# Design review: a minibinder against an Eggerthellaceae tail assembly chaperone

A helical methionine, surrounded by the starting binder's phenylalanines, marks this site on a tail assembly chaperone from Eggerthellaceae.

The target sequence, possibly a single domain: MAKIIAFGKLFEPLDIELGDETVHARIDLRDSSVNKNWELLRSSREKMEAIQEAGKALESACGPEADKIAKDMADLMRPAICGAIGEQSYLEILVACGDGEPVQPEEANMVMALVFSEIEVAIIDRIKAFKDHKAAHYLKEIANAQPEPHKA

The starting 92-residue minibinder: RRRRRRRIKLKHPWFFRPEFFSYADQFKFFDMVFDIMNARVPIRFNDDDDDEELEEKLEKLSEDFEKYMEELYERAQARRRRRRRRRRRRRR

Predicted starting complex, target first:
Amino acid sequence: MAKIIAFGKLFEPLDIELGDETVHARIDLRDSSVNKNWELLRSSREKMEAIQEAGKALESACGPEADKIAKDMADLMRPAICGAIGEQSYLEILVACGDGEPVQPEEANMVMALVFSEIEVAIIDRIKAFKDHKAAHYLKEIANAQPEPHKA
Amino acid sequence: RRRRRRRIKLKHPWFFRPEFFSYADQFKFFDMVFDIMNARVPIRFNDDDDDEELEEKLEKLSEDFEKYMEELYERAQARRRRRRRRRRRRRR
């Protein structure tokens, strides 16, 4: 199916309910964006995992070191999340975490980790659905191209 | 039967603030989230994993995470109550 056909959503809703407030974000799944967003999320997660592993080697983080780790995690998540759902939605999450006033990014790390995770799943689900569609189409083409069932 | 809309639902976002978590709790939270992310969306392509094995692993991780979140909420709620008492006695 190489013709002009709408495949799935270009933007997928992500509703983030935080107490009495809901942020209505949209995950950018357009073909022009999805690979860039995927690469940024993957790169950020690799770096976050490296930071986390280094923190385990210290056995326990002290106050200043734990504060630095929190800021580094936020700095890694922010570009990836903003790339996928936009800066406005990112800010709205910070405001929702602070009861109407934005918290610092590092104060929302645990909420943002959940947001980050759902964005990754949405992107990989998009990529898997695209691959499954191509595979089903290709199998139909192969079946139609075999007009002689019993020759060898 | 399953909802297809993506949703994050946190009834009590206040307990995710860092003043209600030890640093060890925060590290454990991230470890569990990364384990779940790696089961759902591998960074490194280990495409030898069986789909059934991944589903079993994810189910166990999800159960462990949910149990941990309940424990975390209870501890955070107790800390919130203590902080409210201290603030009534101390001014800043």
């Amino acid at each position: 199916m190489a013709k002009i056909i709408a495949f799935g959503k270009l933007f997928e809703p992500l509703d983030i309910e935080l107490g009495d407030e809901t942020v209505h974000a949209r995950i950018d799944l357009r073909d022009s964006s999805v690979n860039k967003n995927w690469e940024l999320l993957r790169s950020s997660r690799e770096k976050m995992e490296a930071i986390q592993e280094a923190g385990k080697a210290l056995e326990s983080a002290c106050g200043p070191e734990a504060d630095k780790i929190a800021k580094d995690m936020a700095d890694l998540m922010r570009p990836a999340i903003c790339g996928a759902i936009g800066e406005q939605s990112y800010l709205e999450i910070l405001v929702a975490c602070g009861d109407g006033e934005p918290v610092q990014p590092e104060e929302a790390n645990m909420v943002m980790a959940l947001v980050f995770s759902e964005i990754e799943v949405a992107i990989i689900d998009r990529i898997k659905a695209f691959k499954d569609h191509k595979a089903a189409h290709y199998l139909k083409e192969i079946a139609n191209a075999q007009p002689e069932p019993h020759k060898a | 039967r399953r909802r297809r809309r993506r949703r994050i639902k946190l009834k009590h976002p206040w307990f995710f603030r860092p003043e209600f978590f030890s640093y060890a709790d925060q590290f454990k939270f991230f470890d569990m989230v990364f384990d779940i992310m790696n089961a759902r969306v591998p960074i490194r392509f280990n495409d030898d994993d069986d789909d059934e094995e991944l589903e079993e692993k994810l189910e166990k991780l999800s159960e462990d995470f949910e149990k941990y979140m309940e424990e975390l909420y209870e501890r955070a709620q107790a800390r919130r109550r203590r902080r409210r008492r201290r603030r009534r006695r101390r001014r800043r």

Structures and outcomes alike are computed rather than measured, with each binding change reflecting how a structure predictor rates that variant's interface.

The methionine is target M110. The binder's strand pairs with target D15 to G19, a loop covers M110, and its first helix lies against the target helices bearing Q52 and A113. Each trial modifies the best design so far, and mutations carry forward only where stated.

## 1. L10F, F16L, R17Y, F21W

L10F in the strand, with F16L, R17Y and F21W in the loop, leaves predicted affinity about the same. Binder F10 keeps the backbone pairing, L16 and W21 still cover target M110, and Y17 retains the hydrogen bond to target C97. These contacts seem to accept varied side chains.

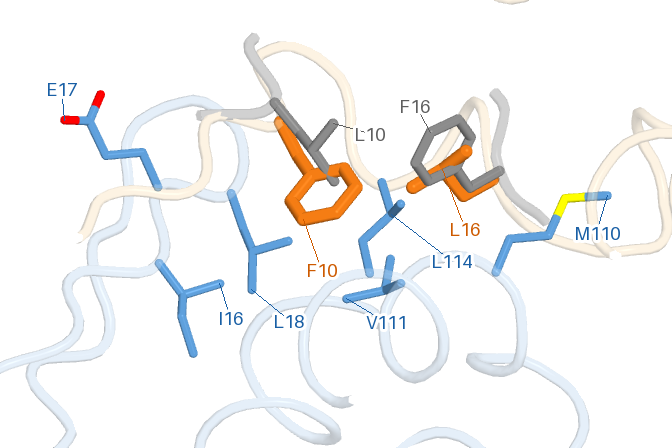
L10F and F16L near target L18, M110 and V111, with old side chains gray, new ones orange and target residues blue. Here and below, any dashes link polar atoms that lie close in one sampled model; the text counts only contacts that most of the models share.

## 2. F29I, N38F, I43T

The calculation disfavors F29I, N38F and I43T, all in the first helix. Phenylalanine cannot reproduce binder N38's hydrogen bonds to target R45 and E49. The smaller I29 loses target L114, T43 loses target R45 and E46, and the pose shifts. Any of these could contribute.

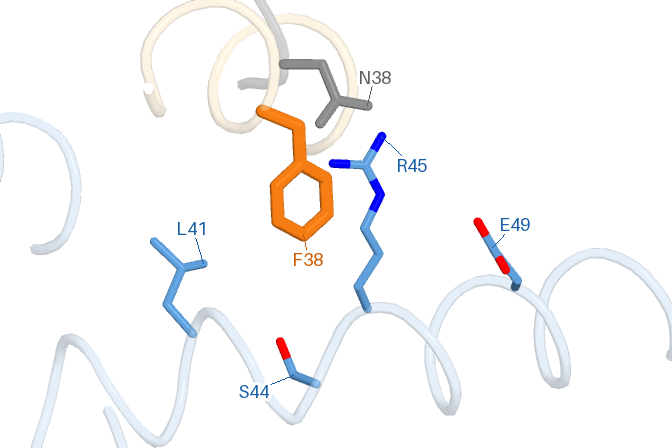
N38F beside target R45 and E49.

## 3. R6M, R17N

With R6M and R17N, the design scores about level. Position 6 trades salt bridges to target E12, E118 and D125 for nonpolar contact with target I16, L114 and V115 in a shifted pose, while binder N17 disengages. The new packing may offset the lost polar contacts.

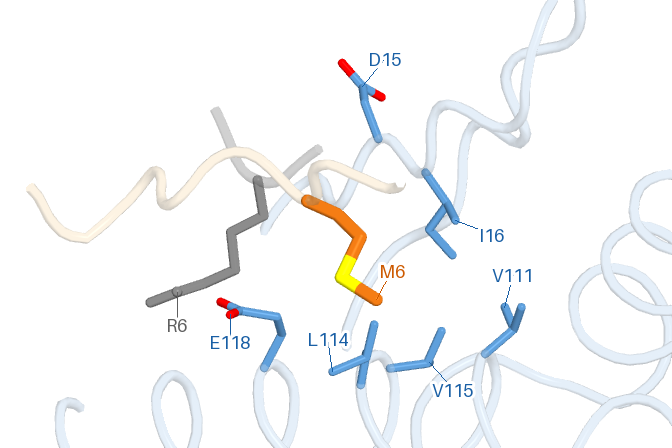
R6M near target I16, L114 and V115, with the old binder overlaid on the new pose.

## 4. V33K, L72F

Predicted affinity decreases with V33K in the first helix and L72F in the second. Both gain contact, K33 with target L114 and S117, and F72 with target M110. However, binder F16 leaves target M110 and binder F65 leaves target L114. Displaced packing, or a charge beside nonpolar surface, may outweigh the gains.

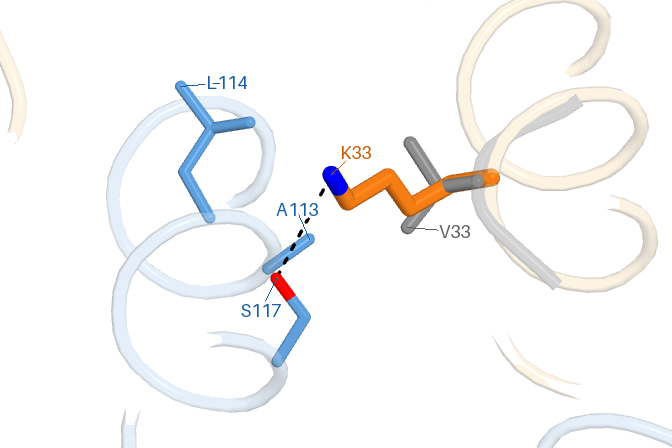
V33K beside target A113, L114 and S117.

## 5. F21L, F27Q

F21L and F27Q are favored by the calculation, and both carry forward. Binder L21 still covers target M110. In the first helix, Q27 exchanges aromatic packing for a side-chain hydrogen bond to target Q52, while binder Y23 gains target A61, I69 and a bond to the G55 backbone. The benefit may come partly from this neighbor settling in.

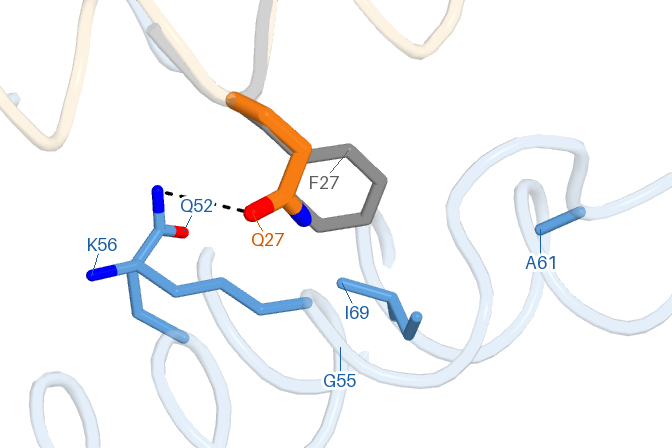
F27Q near target Q52, G55 and I69.

## 6. K11S, P18N, F30S, F45L

Combining K11S, P18N, F30S and F45L has a negative predicted effect. Binder S30 hydrogen-bonds to target Q52 but cannot fill the ring's place against target M48, M77, N109 and A113, a plausible cost. Binder N18 also loses target E107, and L45 loses target W38; position 11 remains peripheral.

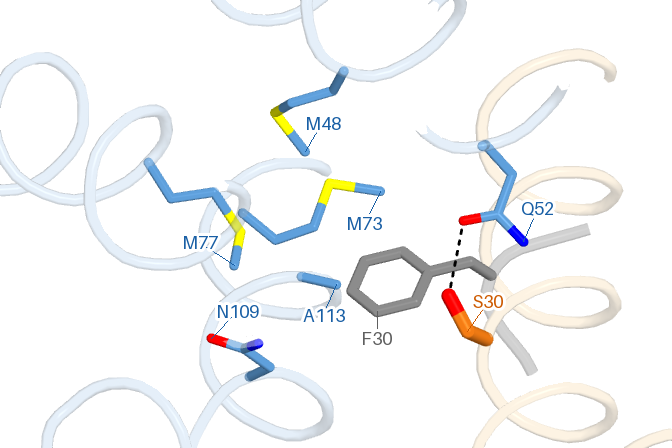
F30S among target M48, Q52, M77 and A113.

## 7. I8V, Y23P, D31F

The variant with I8V, Y23P and D31F scores below the best design so far. Binder V8 keeps the strand pairing and most packing. P23 abandons the target patch around A61 and I69, F31 loses the salt bridge to target K56, and the pose shifts. The helix mutations look the likelier cause.

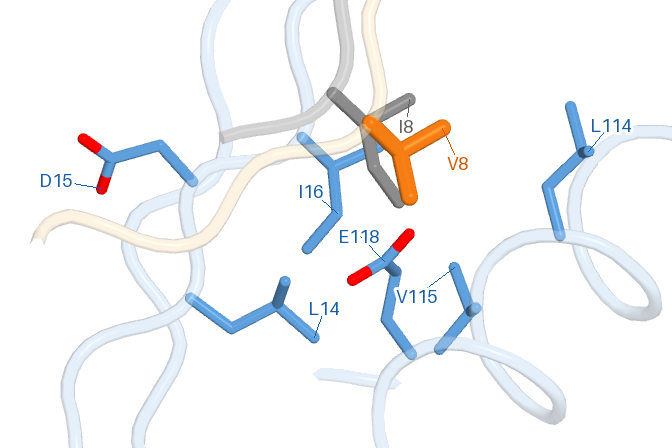
I8V among target L14, I16, L114 and V115.

## 8. R5M, I8Y, Q27S

R5M, I8Y and Q27S make little predicted difference. Binder M5 gives up a salt bridge to target D15, and Y8 packs less widely but stays paired with the target strand. S27 still hydrogen-bonds to target Q52, suggesting that a smaller polar residue can serve there.

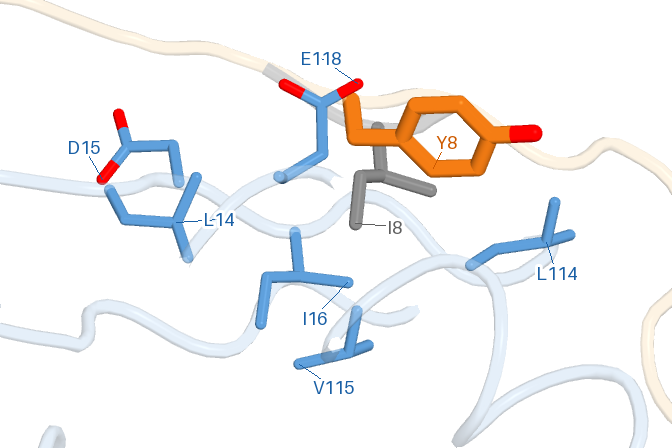
I8Y near target D15, L114 and E118.

## 9. Y23K, R44Q

Predicted affinity falls sharply with Y23K and R44Q, at opposite ends of the first helix. Binder K23 only grazes target C62, losing the tyrosine's packing and hydrogen bond, and binder Q27 releases target Q52. Neutral Q44 loses target I124 and the D125 salt bridge. Both ends of the helix probably loosen.

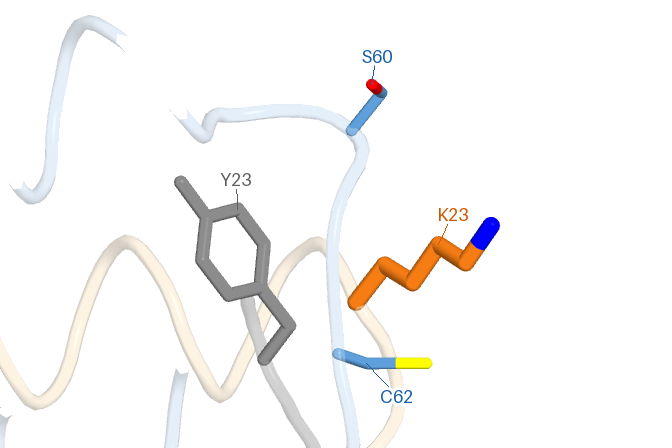
Y23K near target S60 and C62, with the old binder overlaid on the new pose.

## 10. I8V, F16Y, V33Y

I8V, F16Y and V33Y are expected to give a stronger binder, and all are kept. Where valine hardly reached, binder Y33 rests against target A113 and S117 and hydrogen-bonds to the A113 backbone. V8 preserves the pairing, and Y16 stays on target M110. Y33 is a plausible source of the gain, though it is not isolated.

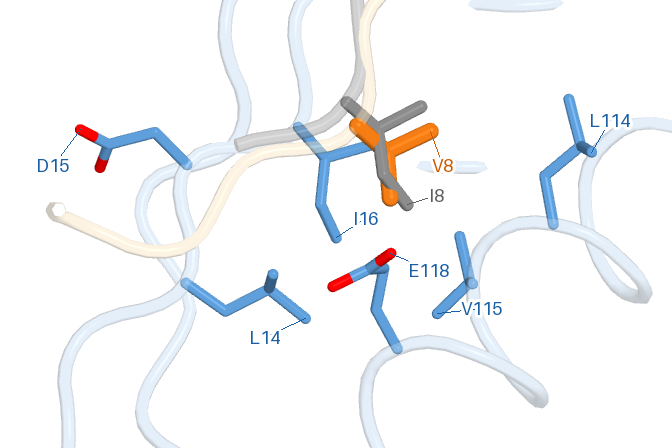
I8V beside target I16, V115 and E118.

## 11. R6Y, P18V, Y33V

Together, R6Y, P18V and Y33V are disfavored by the calculation. Binder Y6 trades salt bridges for broader packing, and V18 still meets target E107. Returning position 33 to valine removes the bond to target A113, consistent with that tyrosine being useful.

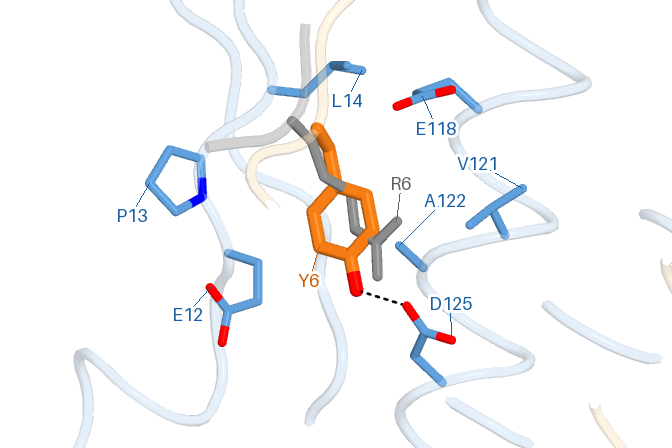
R6Y among target E12, L14, E118 and D125.

## 12. V8R, R17E, Y23M, F29I

With V8R, R17E, Y23M and F29I, the design scores far below the best design so far. Its placement is too uncertain to read contacts. Judging from the earlier pose, R8 would bring charge to a largely nonpolar site, E17 in the binder would face acidic target E107, and M23 would lack the hydroxyl that reaches target G55.

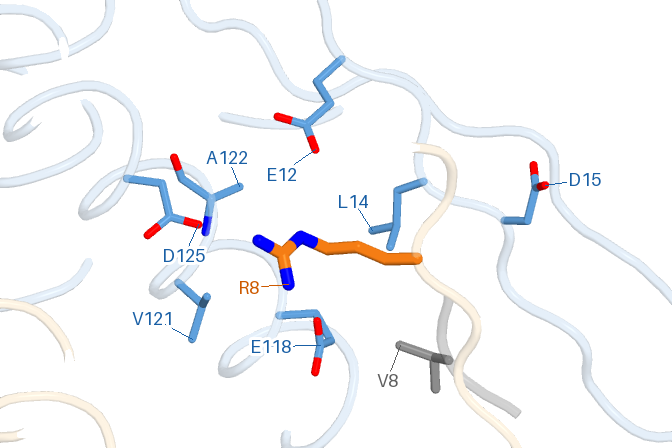
V8R near target L14, D15 and E118, with the variant overlaid on the earlier pose.

## 13. R6L, R17D, P18Y, F30Y

The predicted effect of R6L, R17D, P18Y and F30Y is strongly negative. Binder D17 replaces a salt bridge to target E107 with like charges in proximity, and L6 loses the bridges to target E12 and D125. Y18 moves to target A70 and E106, while Y30 leaves target N109 and A113. Poorer charge matching likely contributes.

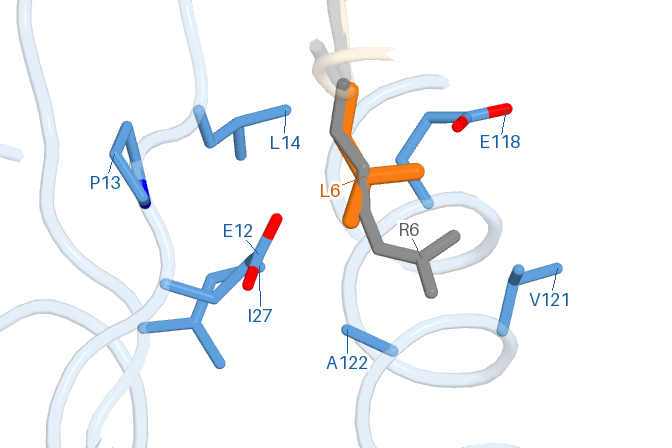
R6L near target E12 and A122.

## 14. Y23K, D31E, D47I, R80Y

A much weaker binder is expected from Y23K, D31E, D47I and R80Y. In a shifted pose, binder K23 finds target D67 but loses target G55, L58, A61 and I69. E31 and I47 lose salt bridges to target K56 and K128 respectively, and Y80 makes no lasting contact. Removing Y23 is again a suspect.

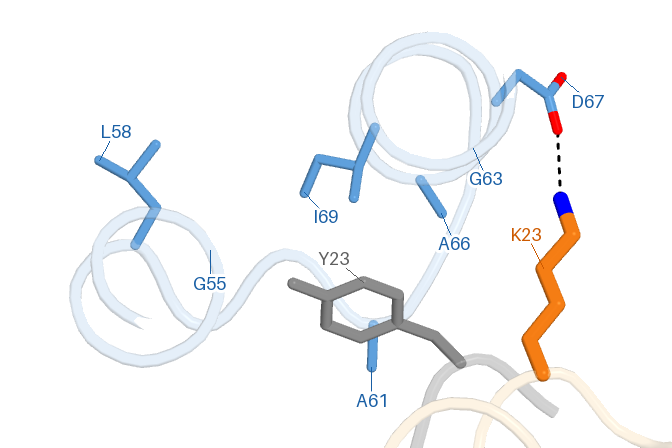
Y23K among target G55, A66, D67 and I69.

## 15. R6Y, F45L, L54A, R82A

Predicted affinity increases with R6Y, F45L, L54A and R82A, which all carry forward. Binder Y6 adds packing against target L14, I27 and E118 and hydrogen-bonds to target D125. L45 keeps target I124 and gains a backbone bond to target K131. Neither alanine steadily touches the target. R6Y and F45L each appeared in a disfavored set, so the accompanying mutations seem to matter.

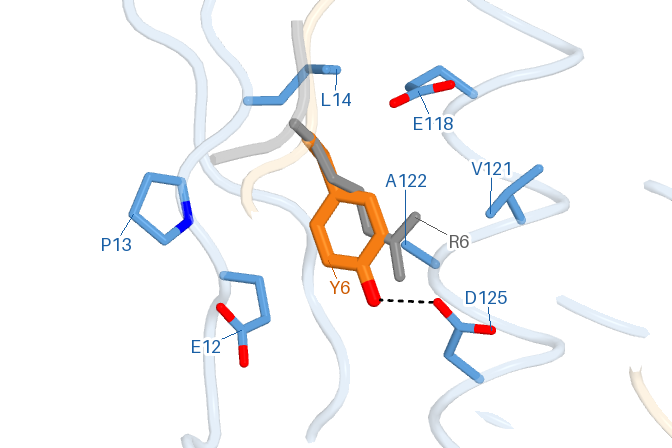
R6Y beside target L14, V121, A122 and D125.

## 16. W14N, F34N, R44G, F65Y

W14N, F34N, R44G and F65Y lower predicted affinity. Binder N34 is too small to replace the ring lying across target R45, M48, E49 and Q52. N14 loses target G98 and G44 loses the salt bridge to target D125, whereas Y65 keeps target L114. The shortened side chains probably account for the decline.

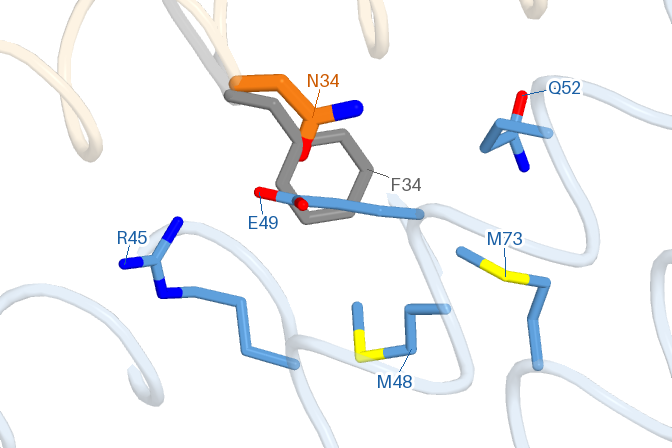
F34N near target R45, M48, E49 and Q52.

## 17. R4Q, L45Y

The pair R4Q and L45Y scores below the best design so far. Just before the strand, binder Q4 gains a hydrogen bond to target P13. Y45 keeps target I124 but loses target K131, and binder R17 loses its salt bridge to target E107. These mixed changes do not clearly explain the result.

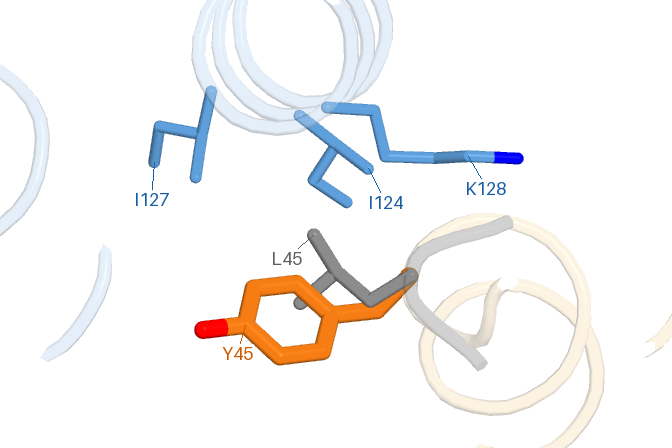
L45Y beside target I124, I127 and K128.

## 18. L10V, E19K

The calculation is essentially indifferent to L10V and E19K. Binder V10 retains the backbone bonds to target E17 and G19, and K19 in the binder loop has no stable partner. As in trial 1, backbone pairing seems to matter more at position 10 than side-chain size.

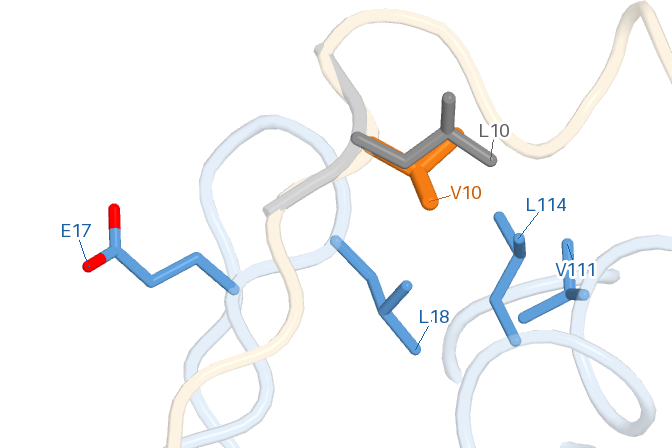
L10V near target E17 and L18.

## What this target wants

The best design overall comes from trial 15 and scores far above the start: RRRRRYRVKLKHPWFYRPEFLSYADQQKFFDMYFDIMNARVPIRLNDDDDDEEAEEKLEKLSEDFEKYMEELYERAQARRRARRRRRRRRRR

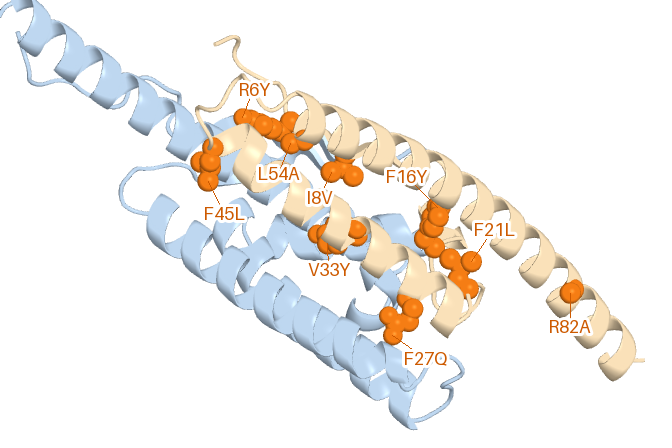
The final complex, with the target pale blue, the binder pale orange and side chains that differ from the start as orange spheres.

This design carries R6Y, I8V, F16Y, F21L, F27Q, V33Y, F45L, L54A and R82A. Because mutations came in groups, individual preferences are inferences.

The predictions favor a binder strand paired with target D15 to G19, with tyrosine fitting position 6 and nonpolar residues at 8 and 10. Binder positions 16, 21 and 29 cover target M110 with leucine or aromatic rings. Along the first helix, the favored pattern is tyrosine at 23 and 33, combining packing with bonds to the target backbone; phenylalanine at 30 and 34; and polar side chains at 27, 31 and 38 for target Q52, R45 and E49. Binder arginines at 17 and 44 complement target E107 and D125.

The predictions argue against replacing binder Y23, shrinking F30 or F34, placing acids at 17, or introducing positive charge at 8 or 33.